Client: This site mixes exposed hydrophobic side chains with glutamates, mostly along strands and loops. How can a nanobody cover the greasy parts while accommodating the charges?

The target is a DUF6484 domain-containing protein from Burkholderiales, possibly just one domain of it: MVIGELLAIAEEGHTPLVRHAAQEGTAALAAQTLVDLHEPHIGCRVALMFEDADPQRPVIIGVLHEGGVAPSSTAVGNVEVDVDGERLIVSAREQLVLRCGSASITLTKAGKVLIKGTYVSSRSSGANRITGGSVQLN

The starting nanobody, numbered sequentially rather than by an antibody scheme, is: QVQLQESGGGLVQAGGSLRLSCAASGSISSKTARGWYRQAPGKQREFVAISSGGRTYYAGSVKGRFTISRDNAKNTVYLQMNSLEPEDTAVYYCNVFKDRQNYWGQGTQVTVSA

Consultant: All the structures here are computed, and each effect reflects how a model rates the interface, with nothing measured. Initially, the binder's framework and CDR2 cover target L7 and I42, while CDR3 meets L17 and A28. Each mutant is compared with the incumbent, the best design so far.

Client: What does F97Y do in the binder's CDR3?

Consultant: It ranks worse. F97 rests against target L17 and A30, a nonpolar surface that may not suit a hydroxyl. The mutant cannot be placed reliably, so its contacts are unknown.

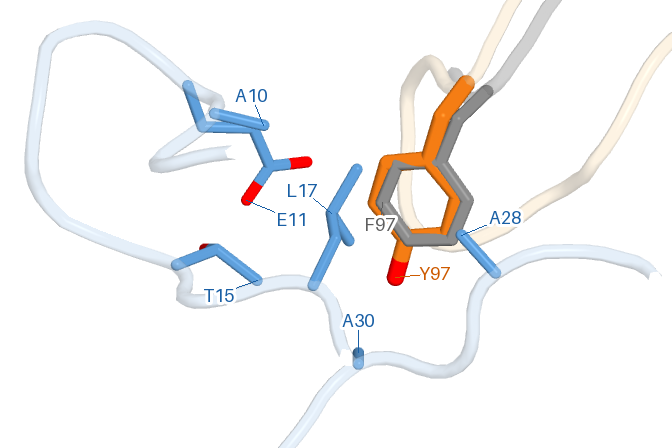
F97Y near target E11, T15, L17 and A30, with the old side chain gray, the new one orange and target residues blue. Throughout, dashed lines are the polar contacts of just the one model drawn; the description keeps to bonds found in a majority of the models.

Client: And S52W/R55V/D99A?

Consultant: The ranking hardly moves, so the incumbent stays. In CDR2, S52 hydrogen-bonds to the target's I9 backbone and R55 forms a salt bridge with E39, while CDR3's D99 lies near the like-charged E11. Lost bonds and relieved repulsion might cancel, but the new pose is uncertain.

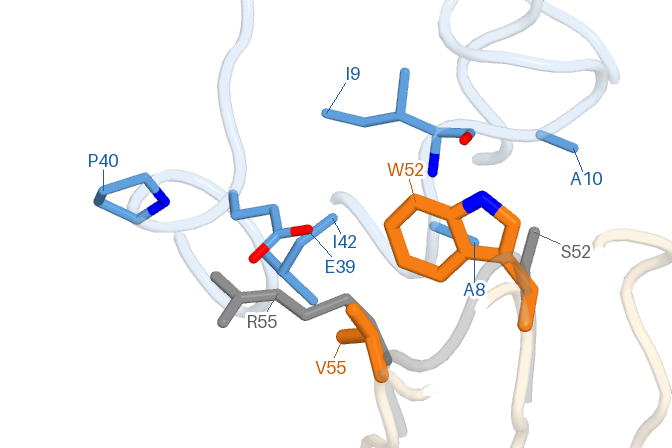
S52W and R55V near target I9, E39 and I42.

Client: What about D99L alone?

Consultant: It is predicted to weaken binding, despite removing the negative charge beside target E11. Leucine may suit this polar spot poorly, though no dependable pose shows that.

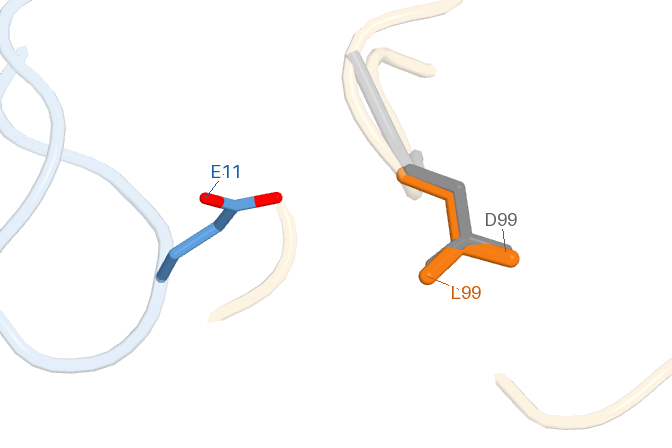
D99L beside target E11.

Client: R100S, next door?

Consultant: The modelled interaction gets weaker. R100 only grazes target E11 and A30, and the mutant's placement is unclear. Losing a positive charge near an acidic loop is one possible cause.

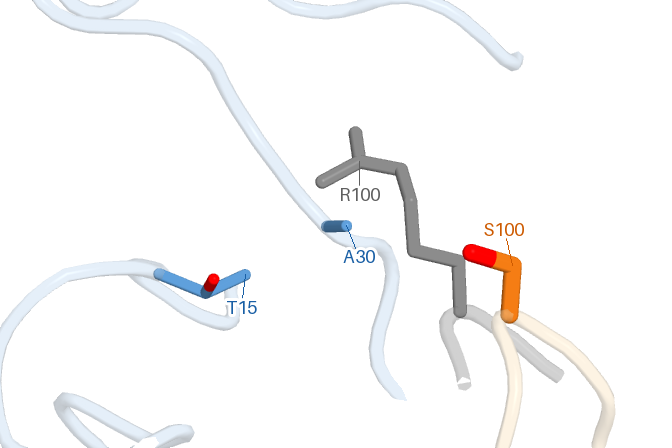
R100S near target T15 and A30.

Client: How does N102I fare?

Consultant: It ranks worse. In CDR3, N102 hydrogen-bonds to the backbone of target A28, which an isoleucine side chain cannot do. That is a plausible cost, although the new contacts are unresolved.

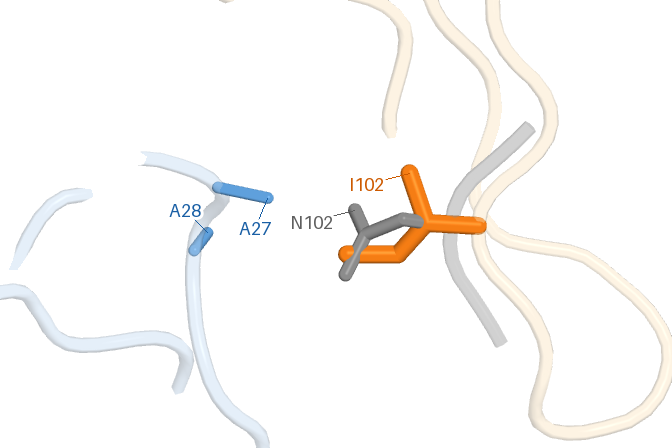
N102I overlaid on the earlier pose, near target A27 and A28.

Client: And N102E?

Consultant: This is expected to reduce affinity. Again the pose is unreliable, but glutamate normally cannot donate a hydrogen bond, and it brings negative charge to an acidic target.

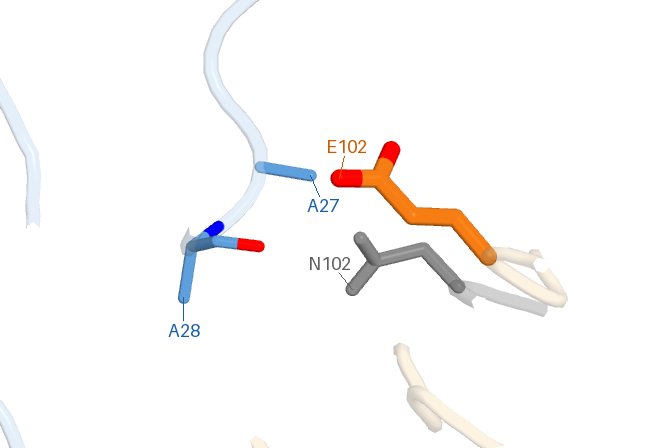
N102E overlaid on the earlier pose, near target A27 and A28.

Client: What happens with K31N/I50L/R55K?

Consultant: The trio is predicted to diminish binding. In the incumbent, CDR1's K31 lies against target E12, CDR2's I50 against L7 and A8, and R55 against E39 and I42. Without a trustworthy new pose, I cannot apportion the loss.

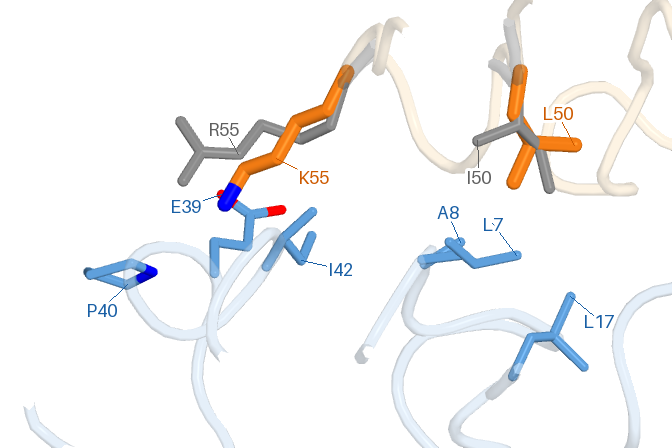
R55K and I50L overlaid on the earlier pose, near target L7, A8, E39 and I42.

Client: And I50L by itself?

Consultant: It also ranks worse. Leucine is similarly hydrophobic but branches farther from the backbone, so shape probably matters against target L7 and A8. The mutant's own fit remains undetermined.

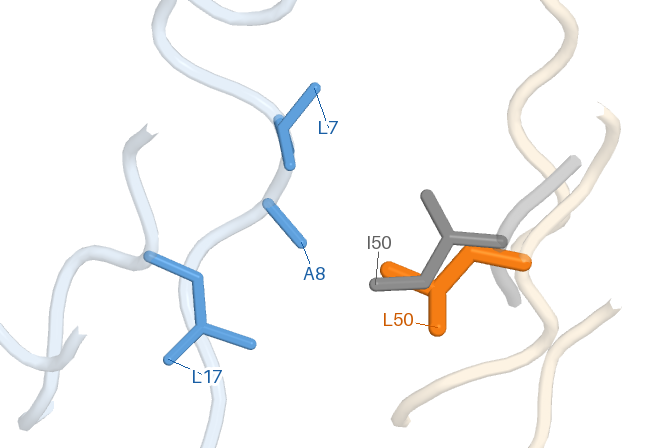
I50L near target L7, A8 and L17.

Client: What about N102H?

Consultant: It is predicted to strengthen binding and becomes the incumbent. Histidine keeps the hydrogen bond to the target's A28 backbone and adds packing against A27 and A28. Offering both a polar group and a flat ring may be what isoleucine and glutamate cannot match. Binder F97 loses its contact with A30 and now lies against A10, E11, T15 and L17.

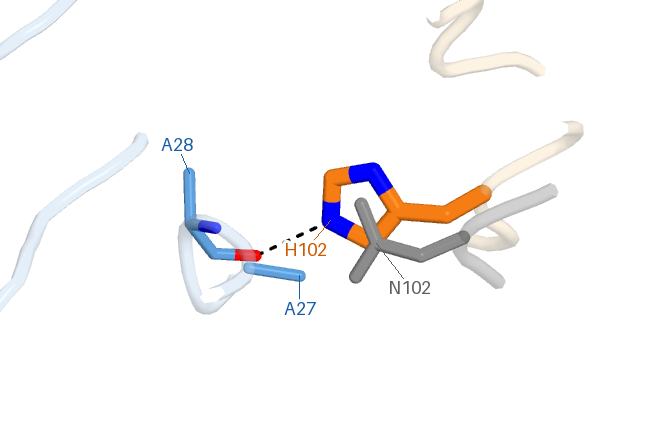
N102H beside target A27 and A28.

Client: On that background, K31W/A33E/R55T?

Consultant: The modelled interaction weakens. In CDR1, W31 and E33 press on target E12 and A10, which their predecessors only brush. T55 keeps the I42 contact and hydrogen-bonds to E39, but binder F97 loses T15. Added contacts do not guarantee a gain, and no single mutation can be blamed.

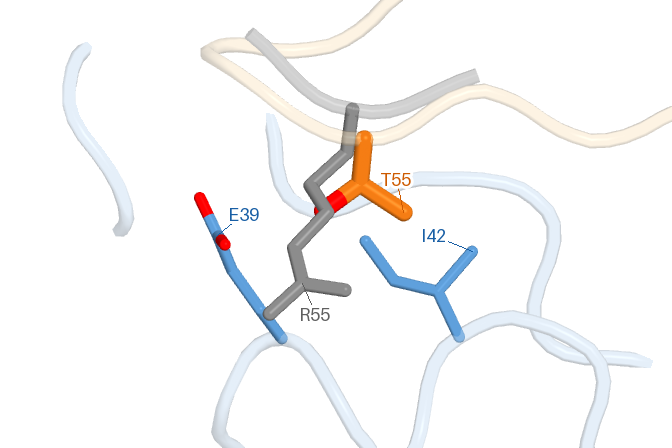
R55T near target E39 and I42.

Client: A33P/S52I/F97K?

Consultant: That ranks far worse, with no credible placement. It puts proline near target A10, removes the hydroxyl by the I9 backbone, and swaps the ring against L17 for a charged chain. Any of these could contribute.

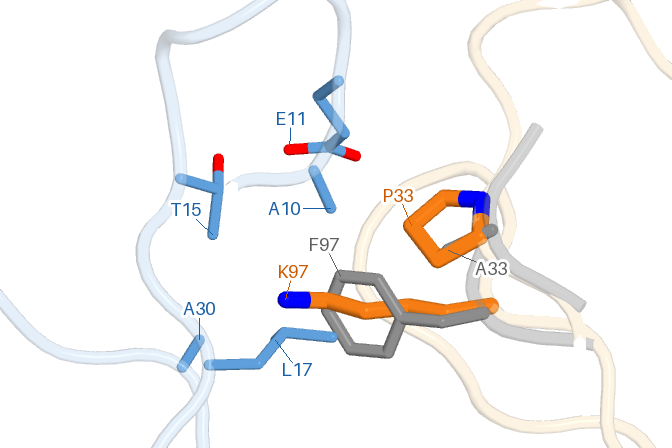
F97K and A33P overlaid on the earlier pose, near target A10, E11, T15 and L17.

Client: What does D99N do?

Consultant: Predicted binding is essentially unchanged, and D99 stays. Asparagine keeps this position's backbone hydrogen bond to target E11 while removing the charge clash, so that repulsion apparently costs little.

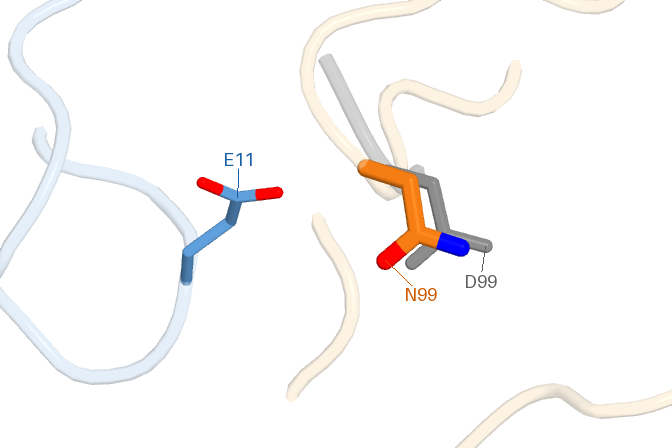
D99N beside target E11.

Client: And A33S?

Consultant: It is expected to reduce affinity sharply. A33 makes only glancing contact with target A10, and the mutant's pose is unsettled, so the contacts do not explain so large a drop.

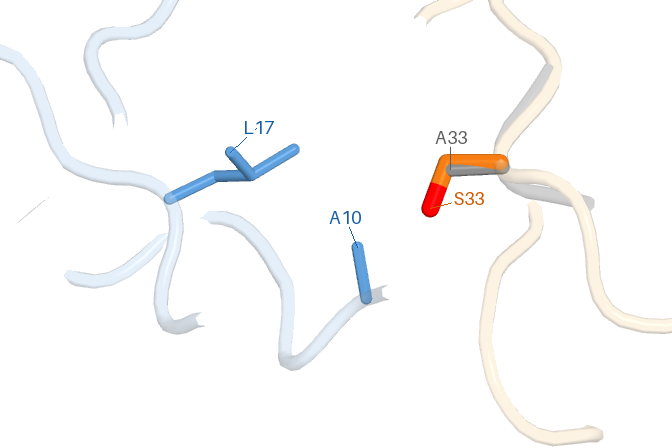
A33S overlaid on the earlier pose, near target A10 and L17.

Client: How about R55S?

Consultant: It is predicted to boost binding and is carried forward. In the incumbent, R55 leans on target E39 and I42 but no longer forms the starting salt bridge. Serine trades that packing for a hydrogen bond to E39. A short polar group may fit more easily, although T55 makes such a bond too, in a combination that ranks worse.

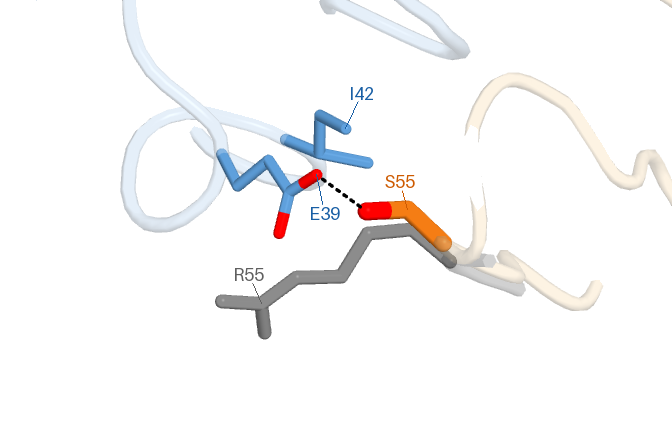
R55S near target E39 and I42.

Client: What about S52T/G54R/R100K?

Consultant: The modelled interaction gets stronger, and all three join the incumbent. In CDR2, R54 forms a salt bridge with target E39 where glycine has no steady contact, while binder S55 loses its bond to E39. T52 gives up the I9 backbone bond for light contact with A8, I9 and A10. K100 rests on T15 in place of R100's backbone bond to E11. The charge pairing looks favorable, but the gain belongs to the set.

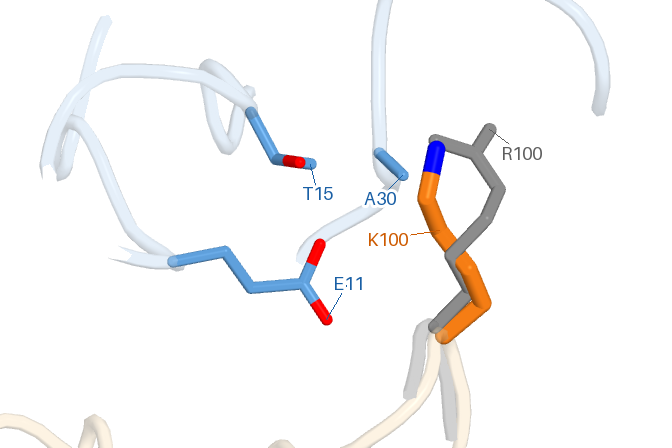
R100K near target E11, T15 and A30.

Client: K31W/A33P/I50F?

Consultant: It ranks far worse and cannot be positioned with confidence. Large rings replace the side chains against target E12 and A8, and proline replaces the alanine near A10. Crowding or backbone strain is conceivable, but unproven.

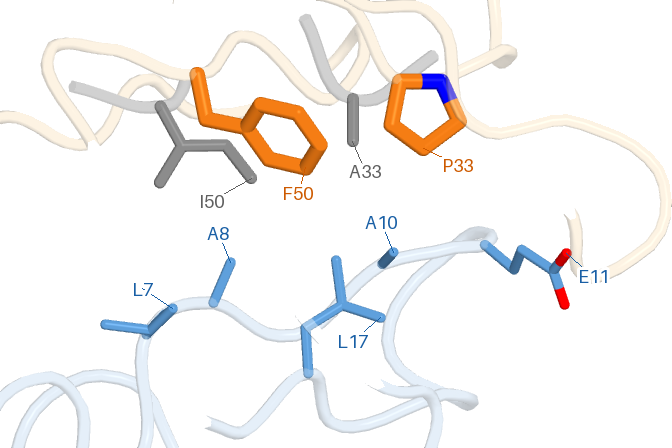
I50F and A33P near target L7, A8, A10 and L17.

Client: And Y57N/F97Y/K98T?

Consultant: This is predicted to weaken binding. In CDR2, N57 keeps target L7 and I42 and bonds to the L7 backbone, but loses tyrosine's hydrogen bond to E5 and its cover of E5 and G43. Y97 retains E11 and L17 but loses A10 and T15. T98 drops a faint E11 contact, and binder D99 loses both its bond and its clash with E11. Thinner coverage may explain the result.

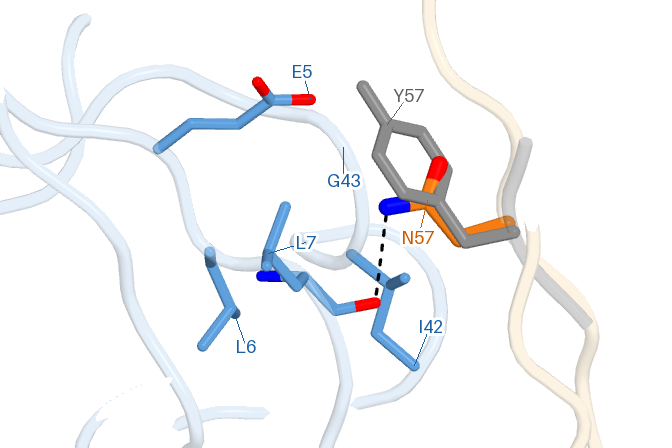
Y57N near target E5, L7, I42 and G43.

Client: What does T52S do?

Consultant: It ranks worse, so T52 stays. Serine restores the hydrogen bond to the target's I9 backbone, while binder I50 regains L7 and S55 regains its E39 bond. The contacts therefore do not explain the loss, but this reversal isolates a preference for threonine in this background.

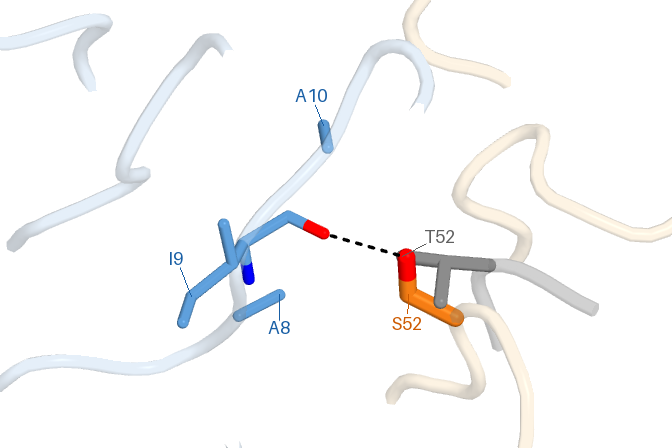
T52S near target A8, I9 and A10.

Client: Which design comes out best overall?

Consultant: The one carrying S52T/G54R/R55S/R100K/N102H. It ranks far better than the start, with moderate confidence in its predicted interface.

Its sequence is: QVQLQESGGGLVQAGGSLRLSCAASGSISSKTARGWYRQAPGKQREFVAISTGRSTYYAGSVKGRFTISRDNAKNTVYLQMNSLEPEDTAVYYCNVFKDKQHYWGQGTQVTVSA

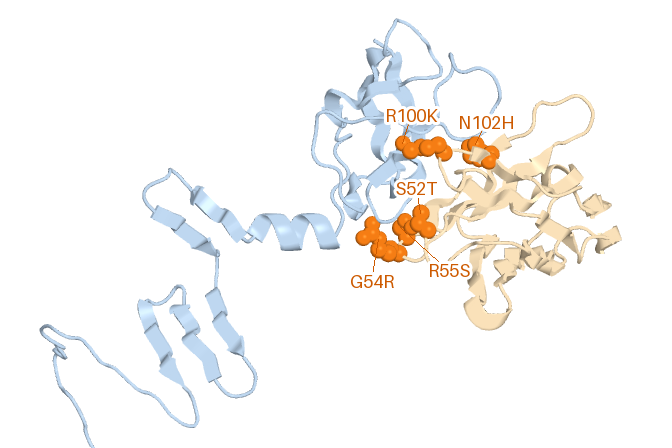
The final complex, with the target pale blue, the binder pale orange and side chains that differ from the start as orange spheres.

Client: So what does this target want from a binder?

Consultant: The predictions favor aromatic cover and carefully placed polar groups. On the binder, that means phenylalanine at 97 over target A10 to L17, isoleucine at 50 against A8, and histidine at 102, packing on A27 and bonding to the A28 backbone. Y57 spans target E5, L7, I42 and G43, though it changes only in a combination. Framework residues, never varied, complete the surface: F47 on target L7 and R19, and Y37, Q44, R45 and W104 along T26 to A28.

In CDR2, the predictions favor threonine at 52 and serine at 55, with arginine at 54 facing target E39 as part of a successful combination. They also favor alanine at 33, a basic residue at 100, and either aspartate or asparagine at 99. They disfavor serine at 33, leucine at 50 or 99, tyrosine at 97, and isoleucine or glutamate at 102, and both combinations containing P33 rank far worse.